ApaG is a small bacterial protein, and the binder designed against it here is a nanobody of 118 residues. The site is a mostly beta-strand surface of ApaG, bordered by loops and a helical segment.

Target sequence: MHTTDSQPSARPDTPPDIEVIAVPTFLAQHSDVTQNRFVFAYSITLHNRGHEAARLLERHWIITHADGQTEVVRGPGVVGEQPLLEPGASYTYSSGAVIPTPVGTMHGDYLFVRANGERFTVPIPSFTLSIPRVLH

Starting nanobody: QVKLEESGGGLVQAGGSLRLSCAASGRTSLLITMGWFRQTPGKERELVAAIFLLEDITHYADSVKGRFTISRDNAKSTVYLQMNSLKPEDTAVYYCAALESVFKPYYWGPGTQVTVSS

Modelled complex:
């Protein structure tokens, strides 16, 4: 049985504390279509819009290939770092995903912690990994 | 399969310099990232520097920015860490690391000791 009390803190007019921007790029020169190897770079920018510092603890990725197969990545930090984002600060990193299909998607979340030990998750909006297409 | 081997560690006085090398062997053409981590006893490994090989984008820990430089030899699967203006707090075991994709675990070298005396 769930309580009937209203949820006061999740109002839509509150901007997210950490903004996540993802920019994917297909890397044709590192890919091999004959081996079903499709290499994508992605750049992630994390921007702390909040008034409190927060440290990134873990990343969680869900990668879906065009054939419906999924891969899940969970681990500490990003590119080996657990950056501390001061209020107003931005942190940008790049990495790569190698998938066996010419199209896929990525989404997930980051786990952060505040100085008082409070943990919270920040969703990563879904983005498409795709080779360039020929349009009709 | 990839194997990593570090070299160039040792004892140096504060303010001095060292250059670490990491040679990768095996299927190195599949690597997307190489880098350096360090660990002191009782602490977790921490990033020192990394290079995203596909676009030559570098990352540095704040504690080493301006003092350390990561680079690579394009003709070989070797990365270097030039460590200048060394401080006693840089004393650690330095590990080379390499990555094939975001969803695969890192390859690790056995580590090389760097000791900076005051």
């Amino acid at each position: 049985m769930h309580t009937t009390d209203s949820q006061p803190s999740a109002r839509p007019d509150t901007p997210p504390d950490i903004e996540v921007i993802a920019v994917p790029t297909f890397l044709a020169q590192h890919s091999d279509v004959t081996q079903n190897r499709f290499v994508f770079a992605y750049s992630i920018t994390l921007h702390n819009r909040g008034h409190e510092a927060a440290r990134l603890l873990e990343r969680h990725w869900i990668i879906t290939h065009a054939d419906g197969q999924t891969e899940v990545v969970r681990g500490p930090g990003v590119v080996g770092e657990q950056p501390l984002l001061e209020p107003g600060a931005s942190y940008t990193y790049s990495s790569g995903a190698v998938i066996p299909t010419p199209v896929g998607t990525m989404h997930g979340d980051y786990l952060f912690v505040r100085a008082n030990g409070e943990r919270f998750t920040v969703p990563i909006p879904s983005f498409t990994l795709s080779i360039p297409r020929v349009l009709h | 399969q990839v194997k990593l081997e570090e070299s160039g560690g040792g004892l140096v006085q504060a303010g001095g310099s060292l250059r670490l090398s990491c040679a990768a062997s095996g299927r190195t053409s599949l690597l997307i990232t190489m880098g350096w981590f360090r660990q002191t006893p009782g602490k977790e490994r921490e990033l020192v520097a990394a290079i995203f090989l596909l676009e030559d984008i570098t990352h540095y820990a704040d504690s080493v920015k301006g003092r350390f430089t990561i680079s690579r030899d394009n003709a070989k699967s070797t990365v270097y860490l030039q460590m200048n203006s060394l401080k006693p707090e840089d004393t650690a075991v330095y590990y080379c690391a390499a990555l094939e994709s975001v969803f695969k675990p890192y390859y690790w070298g056995p580590g090389t000791q760097v000791t900076v005396s005051s």

Nothing here is measured: every structure and outcome comes from a computer prediction. Each trial alters the nanobody and is compared with the baseline, the best design up to that point. Numbering is sequential along each chain and follows no antibody scheme.

## Trial 1: position 101

Problem: Does changing serine 101 to isoleucine give a stronger predicted binder than the baseline, or a weaker one?

Solution: A far weaker one. Ser101, in CDR3, rests against target Val98 and hydrogen bonds to its backbone. The variant has no reliable docked position, perhaps because isoleucine lacks the hydroxyl and adds branched bulk. Serine stays.

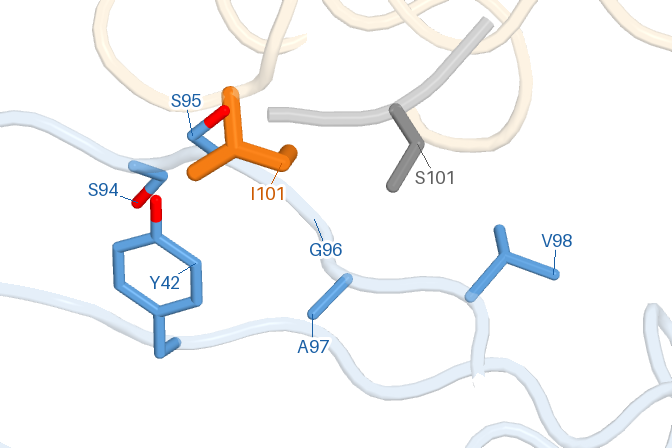
Serine 101 to isoleucine, overlaid on the baseline pose near target Gly96, Ala97 and Val98, with the old side chain gray, the new one orange and the target blue. Here and below, any dashes link polar atoms that lie close in one sampled model; the text counts only contacts that most of the models share.

## Trial 2: position 52

Problem: Should I prioritize phenylalanine 52 to asparagine when choosing which binders to make?

Solution: No, predicted binding falls sharply. Phe52, in CDR2, lies across target Ala41, Ser94, Ser95 and Gly96, whose small side chains leave room for a flat ring. With asparagine, no convincing complex emerges. A short polar group probably cannot cover this patch, and phenylalanine stays.

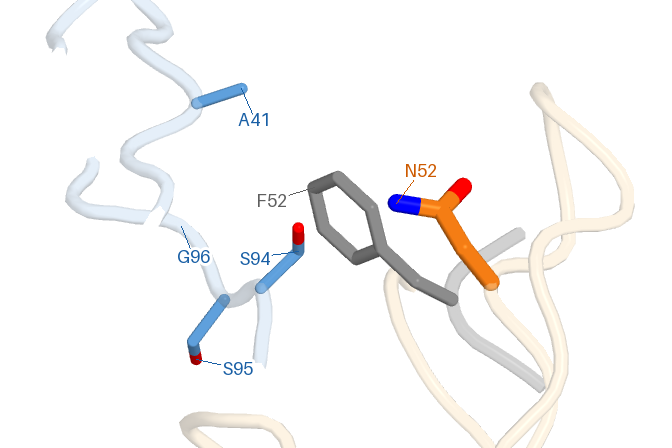
Phenylalanine 52 to asparagine, overlaid on the baseline pose beside target Ala41 and Ser94 to Gly96.

## Trial 3: position 102

Problem: Is the valine 102 to arginine variant predicted to bind more strongly?

Solution: No, it appears to bind far more weakly. Val102, in CDR3, nestles against target Tyr42 and Ala97 and forms a backbone hydrogen bond with Gly96. The variant's placement is uncertain. A long, charged side chain likely fits poorly in this nonpolar spot, so valine remains.

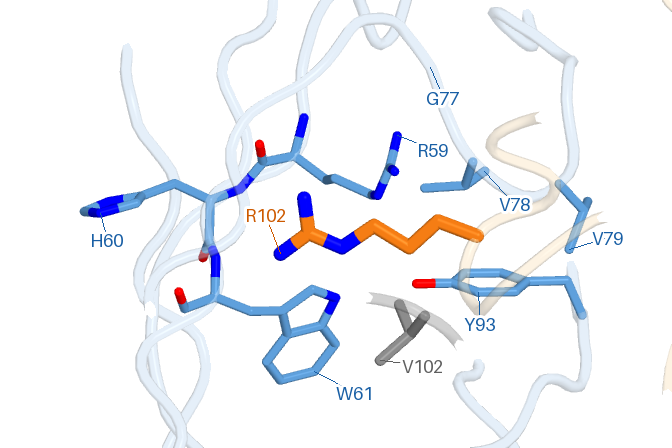
Valine 102 to arginine, overlaid on the baseline pose near target Arg59, Trp61, Val79 and Tyr93.

## Trial 4: position 59

Problem: Is predicted binding gained or reduced with histidine 59 to arginine?

Solution: Gained, by a large margin. His59, in CDR2, touches target Tyr93. Arginine instead lies against target Val79 and Glu81, forms a salt bridge with Glu81 and hydrogen bonds to Tyr91. Its reach and hydrogen bond donors seem to suit this region. This variant becomes the baseline.

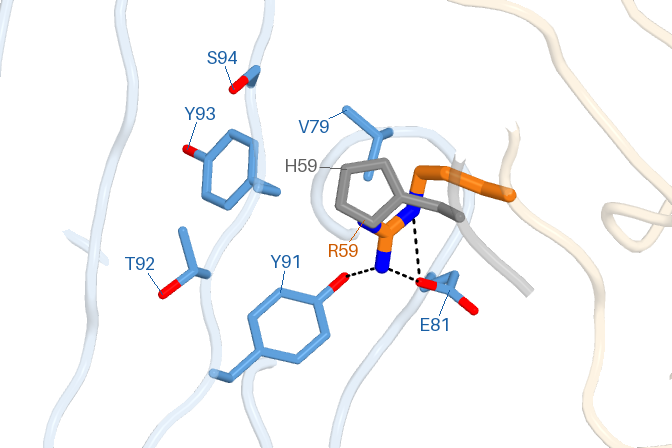
Histidine 59 to arginine, with target Val79, Glu81, Tyr91 and Tyr93.

## Trial 5: position 103

Problem: Evaluate phenylalanine 103 to leucine: better binder, worse binder, or equivalent?

Solution: A worse binder, as modelled. Phe103, in CDR3, contacts target Trp61, Ile63, Glu71, Val73 and Met106. Leucine loses Trp61 and Met106, suggesting that it underfills this largely hydrophobic patch. The backbone hydrogen bond from nanobody Leu30 to target Arg37 also disappears. Phenylalanine stays.

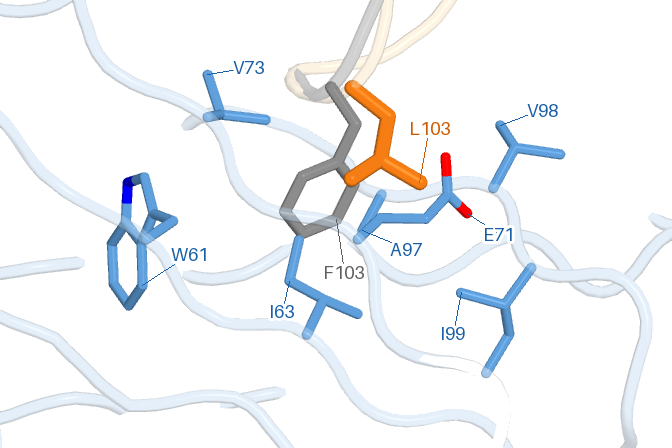
Phenylalanine 103 to leucine, with target Trp61, Ile63, Glu71 and Val73.

## Trial 6: position 59

Problem: Which better describes the arginine 59 to serine variant: a stronger binder than the baseline, or a weaker one?

Solution: A much weaker one, by prediction. The variant cannot be docked with confidence. Serine is probably too short to reach arginine's partners, target Val79, Glu81 and Tyr91. Arginine is kept.

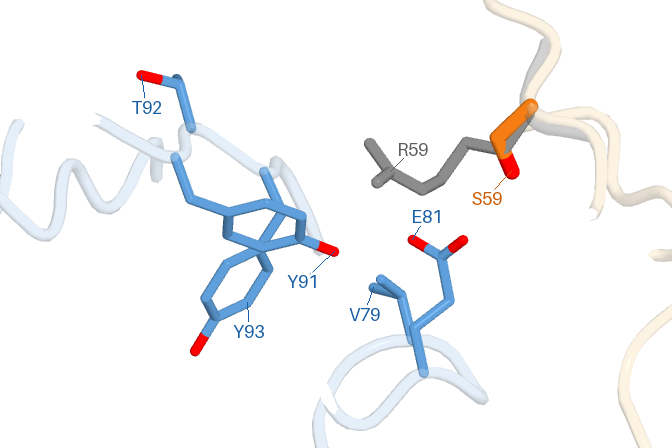
Arginine 59 to serine, overlaid on the baseline pose near target Val79, Glu81 and Tyr91.

## Trial 7: position 55

Problem: Should I prioritize glutamate 55 to arginine?

Solution: There is no particular reason to, since predicted binding is about the same. Glu55, in CDR2, only grazes target Ala41 and Ser94. Arginine adds a hydrogen bond to target Thr25, while nanobody Phe103 loses contact with target Met106. Tolerance of a charge reversal suggests a peripheral position. Glutamate stays.

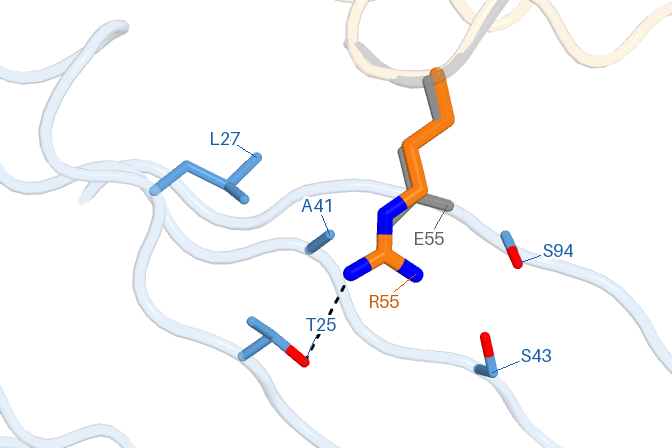
Glutamate 55 to arginine, with target Thr25, Leu27, Ala41 and Ser94.

## Trial 8: position 54

Problem: Is the leucine 54 to phenylalanine variant predicted to bind more strongly?

Solution: No, far more weakly. Leu54, in CDR2, sits against target Leu27 and His30. Phenylalanine is also hydrophobic, yet yields no dependable pose, so the rigid ring may be too large for the space. Leucine stays.

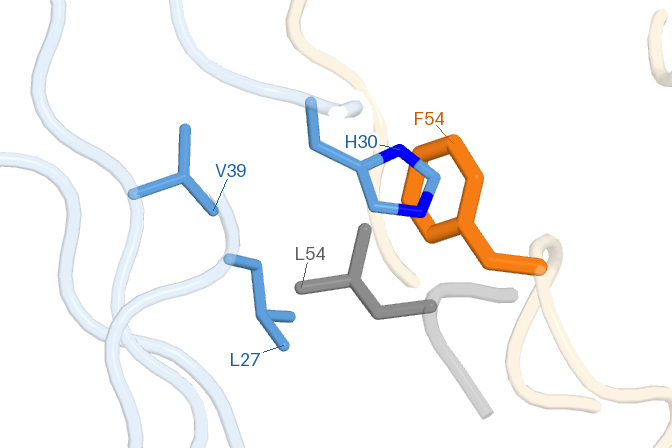
Leucine 54 to phenylalanine, overlaid on the baseline pose beside target Leu27, His30 and Val39.

## Trial 9: position 57

Problem: Is binding gained or reduced with isoleucine 57 to threonine?

Solution: Neither; the prediction is essentially unchanged. Ile57, in CDR2, brushes target Ser94, and threonine makes no lasting contact, although nanobody Leu54 now reaches target Val39. Position 57 seems to contribute little, and the baseline stands.

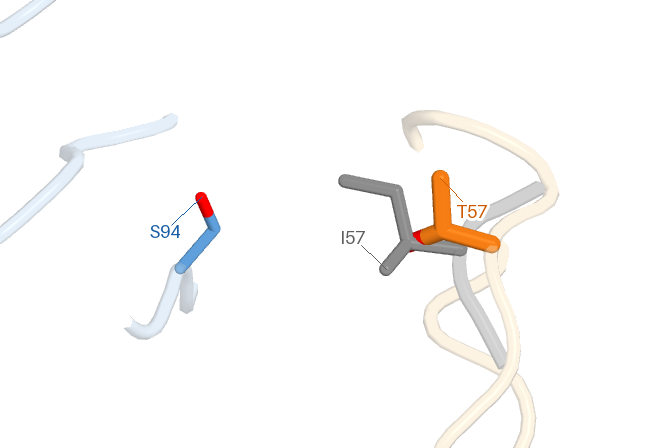
Isoleucine 57 to threonine, near target Ser94.

## Trial 10: position 28

Problem: Evaluate threonine 28 to alanine: better binder, worse binder, or equivalent?

Solution: A better binder, by prediction. Neither residue at this CDR1 position touches the target consistently, so the contacts do not explain the gain. An effect on loop shape is possible. Ala28 joins the baseline.

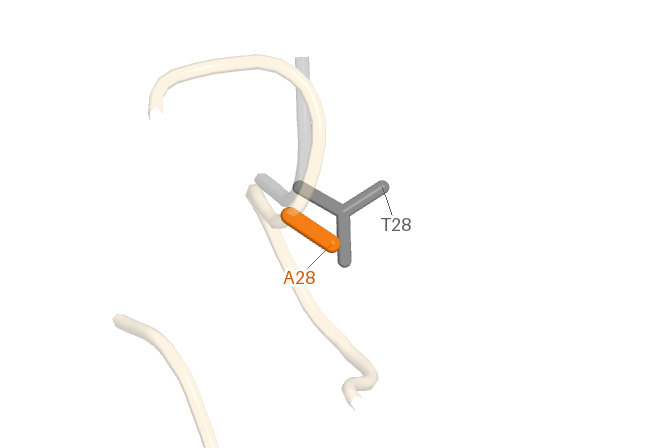
Threonine 28 to alanine, with no target residue close enough to draw.

## Trial 11: positions 52 and 106

Problem: Does phenylalanine 52 to isoleucine, with tyrosine 106 to asparagine, give a stronger binder or a weaker one?

Solution: A far weaker one is predicted. The pair removes the ring covering target Ala41 and Ser94 to Gly96, along with a CDR3 tyrosine that skims target Val79 and Gly80. No credible complex results. Losing Phe52 is the likelier cause, but the effects cannot be separated. Neither substitution is kept.

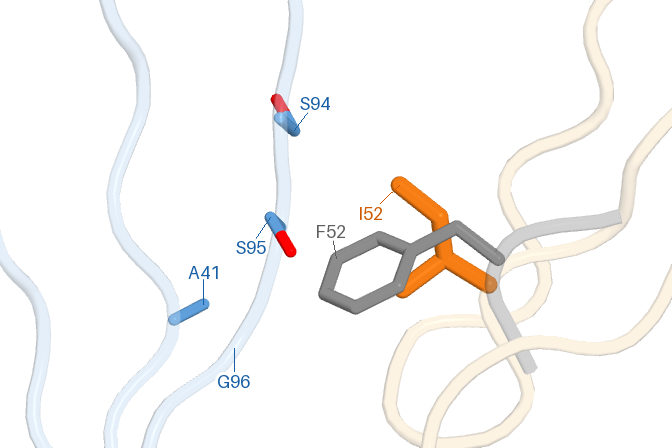
Phenylalanine 52 to isoleucine, with target Ala41 and Ser94 to Gly96.

## Trial 12: position 55

Problem: Should I prioritize glutamate 55 to arginine on the baseline that carries Ala28?

Solution: No particular reason; expected binding hardly moves. In place of glutamate's light contact with target Ala41 and Ser94, arginine grazes Thr25, Leu27 and Ala41, and nanobody Leu54 gains target Val39. The hydrogen bond from trial 7 does not recur, which suggests it is incidental. Glutamate stays.

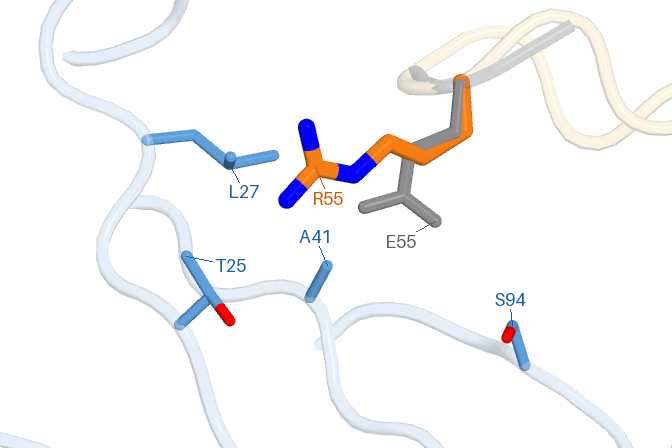
Glutamate 55 to arginine, near target Thr25, Leu27, Ala41 and Ser94.

## Trial 13: positions 33 and 99

Problem: Is the variant with threonine 33 to aspartate and leucine 99 to glutamine predicted to bind more strongly?

Solution: Yes, it appears to. Neither position, in CDR1 and CDR3 respectively, holds a steady target contact before or after. Elsewhere, nanobody Leu54 gains target Val39. Nanobody Arg59 gains a hydrogen bond to the backbone of target Val79, giving up its Glu81 salt bridge and its hydrogen bonds to Tyr91 and the Thr92 backbone. The benefit is presumably indirect and cannot be assigned to either substitution alone. Both enter the baseline.

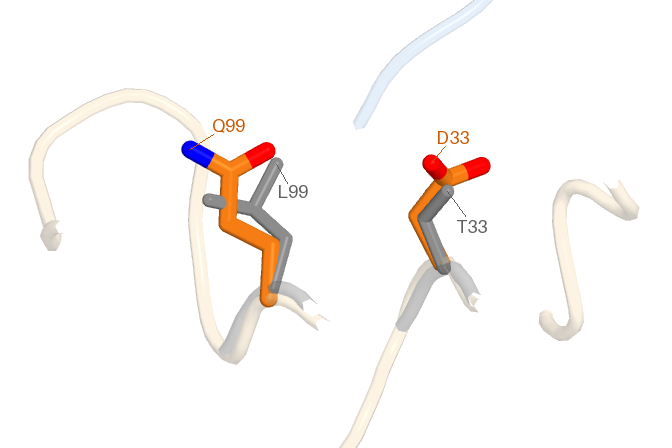
Threonine 33 to aspartate and leucine 99 to glutamine, with no target residue close enough to draw.

## Trial 14: positions 52 and 55

Problem: Is binding gained or reduced with phenylalanine 52 to leucine plus glutamate 55 to leucine?

Solution: Neither; computed binding is comparable. Leu52 keeps target Ser94 and Ser95 but loses Ala41 and Gly96. Leu55, unlike glutamate, settles against target Leu27 and Ala41. The new hydrophobic contact may offset the smaller side chain at 52. The baseline is unchanged.

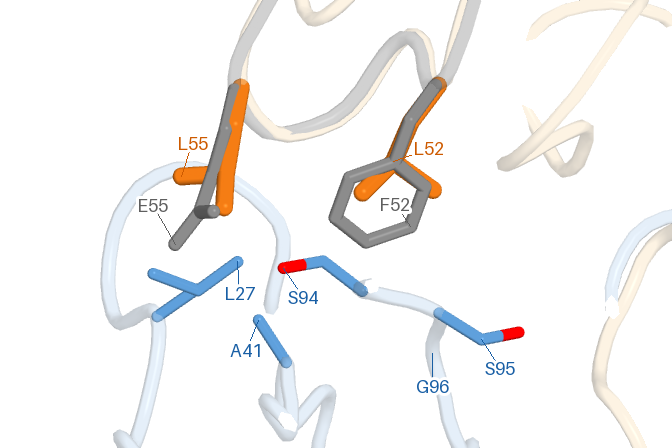
Phenylalanine 52 to leucine and glutamate 55 to leucine, with target Leu27, Ala41 and Ser94 to Gly96.

## Trial 15: positions 32 and 103

Problem: Evaluate isoleucine 32 to threonine with phenylalanine 103 to tyrosine: better, worse, or equivalent?

Solution: A worse binder, in the prediction. Thr32, in CDR1, still touches target Gly96. Tyr103 keeps target Ile63, Glu71 and Val73, loses Ala97 and hydrogen bonds to the Val98 backbone. Nanobody Asp33 gains a hydrogen bond to target Ser95, Arg59 trades target Val79's backbone for Glu81 and Tyr91, and Leu54 loses target Val39. The added polar bonds may not repay the lost nonpolar contact, though either substitution could be responsible. Both are dropped.

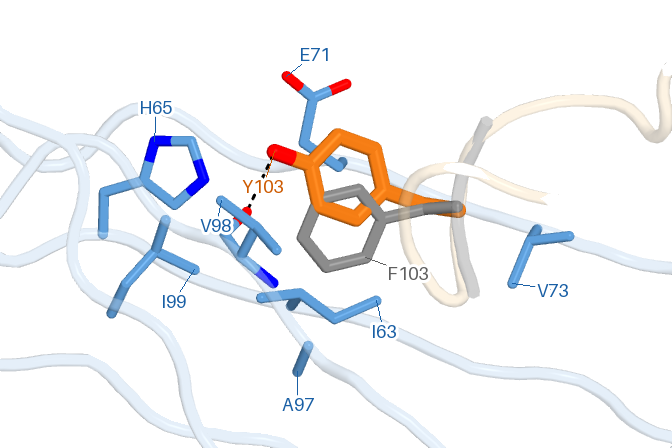
Phenylalanine 103 to tyrosine, with target Ile63, Glu71, Val73, Ala97 and Val98.

## Trial 16: positions 52 and 106

Problem: Which better describes phenylalanine 52 to tryptophan with tyrosine 106 to alanine: stronger than the baseline, or weaker?

Solution: Far weaker, as modelled. Of phenylalanine's target partners, tryptophan retains only Ser95. Ala106 loses tyrosine's faint contact with target Val79 and Gly80, and nanobody Leu54 slips off target Val39. The larger ring may seat poorly, but position 106 could also matter. Neither is kept.

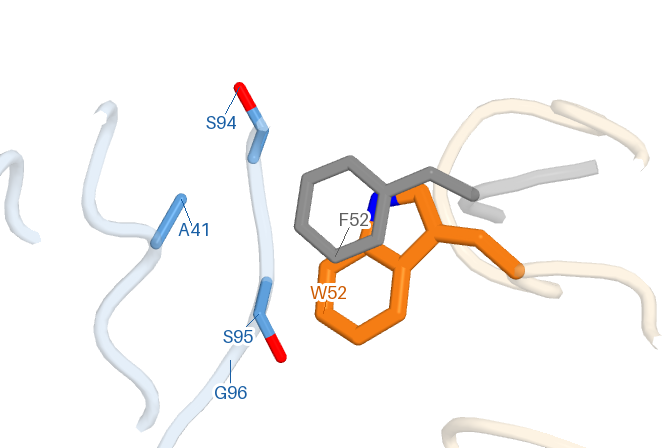
Phenylalanine 52 to tryptophan, with target Ala41 and Ser94 to Gly96.

## Trial 17: positions 52 and 59

Problem: Should I prioritize phenylalanine 52 to leucine with arginine 59 to histidine?

Solution: No, predicted binding drops steeply. Leu52 only skims target Ala41, Ser94 and Ser95. His59 hydrogen bonds to target Glu81 and Tyr91 but loses arginine's hold on Val79, while nanobody Glu55 gains target Leu27. Trial 4 points to the loss of arginine as a cause, and Leu52, here without Leu55, may add to it. The baseline stands.

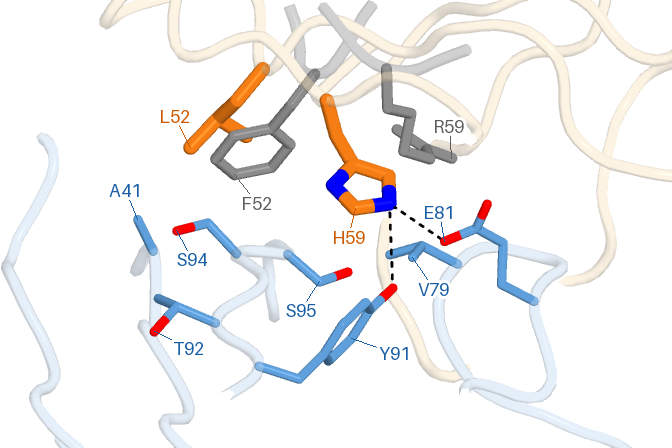
Phenylalanine 52 to leucine and arginine 59 to histidine, with target Ala41, Val79, Glu81, Tyr91, Ser94 and Ser95.

## The resulting design

The best design comes from trial 13 and carries threonine 28 to alanine, threonine 33 to aspartate, histidine 59 to arginine and leucine 99 to glutamine. It is predicted to bind far better than the starting nanobody, with a confidently modelled interface.

Final nanobody: QVKLEESGGGLVQAGGSLRLSCAASGRASLLIDMGWFRQTPGKERELVAAIFLLEDITRYADSVKGRFTISRDNAKSTVYLQMNSLKPEDTAVYYCAAQESVFKPYYWGPGTQVTVSS

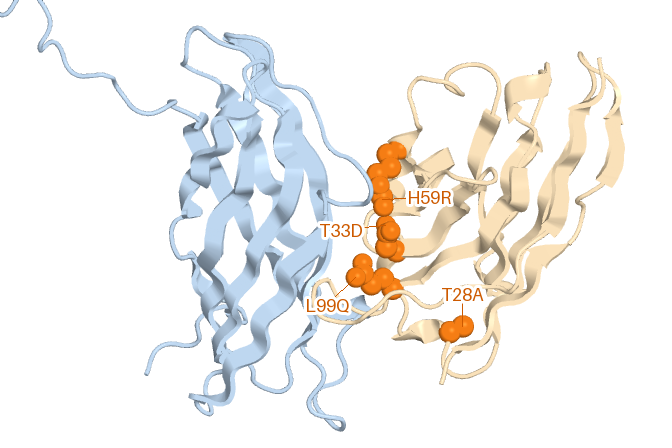
The whole final complex, with the target pale blue, the nanobody pale orange and the side chains that differ from the start as orange spheres.

## What ApaG wants from a binder

In CDR3, the predictions favor a small hydrogen-bonding serine at 101 beside target Val98, a compact valine at 102 against target Tyr42 and Ala97, and phenylalanine at 103 on target Ile63 and Val73.

In CDR2, they favor phenylalanine at 52 over target Ala41 and Ser94 to Gly96, with leucine comparable only alongside Leu55. They also favor leucine at 54 beside target Leu27 and His30, and arginine at 59. That arginine's reach to target Val79 seems to matter more than its salt bridge, which the best design lacks.

Nanobody Leu30 on target Arg37, Ile32 on target Gly96, and framework Phe37 and Leu47 around target Gly80 complete the interface. Positions 55 and 57 tolerate the changes tried, while Ala28 and the pair of Asp33 and Gln99 are favored without steady target contact.

The predictions disfavor added bulk at 54 or 101, arginine at 102, a short polar residue at 52, and shorter side chains at 59 or 103. They give no reason to trade close nonpolar contact for extra hydrogen bonds.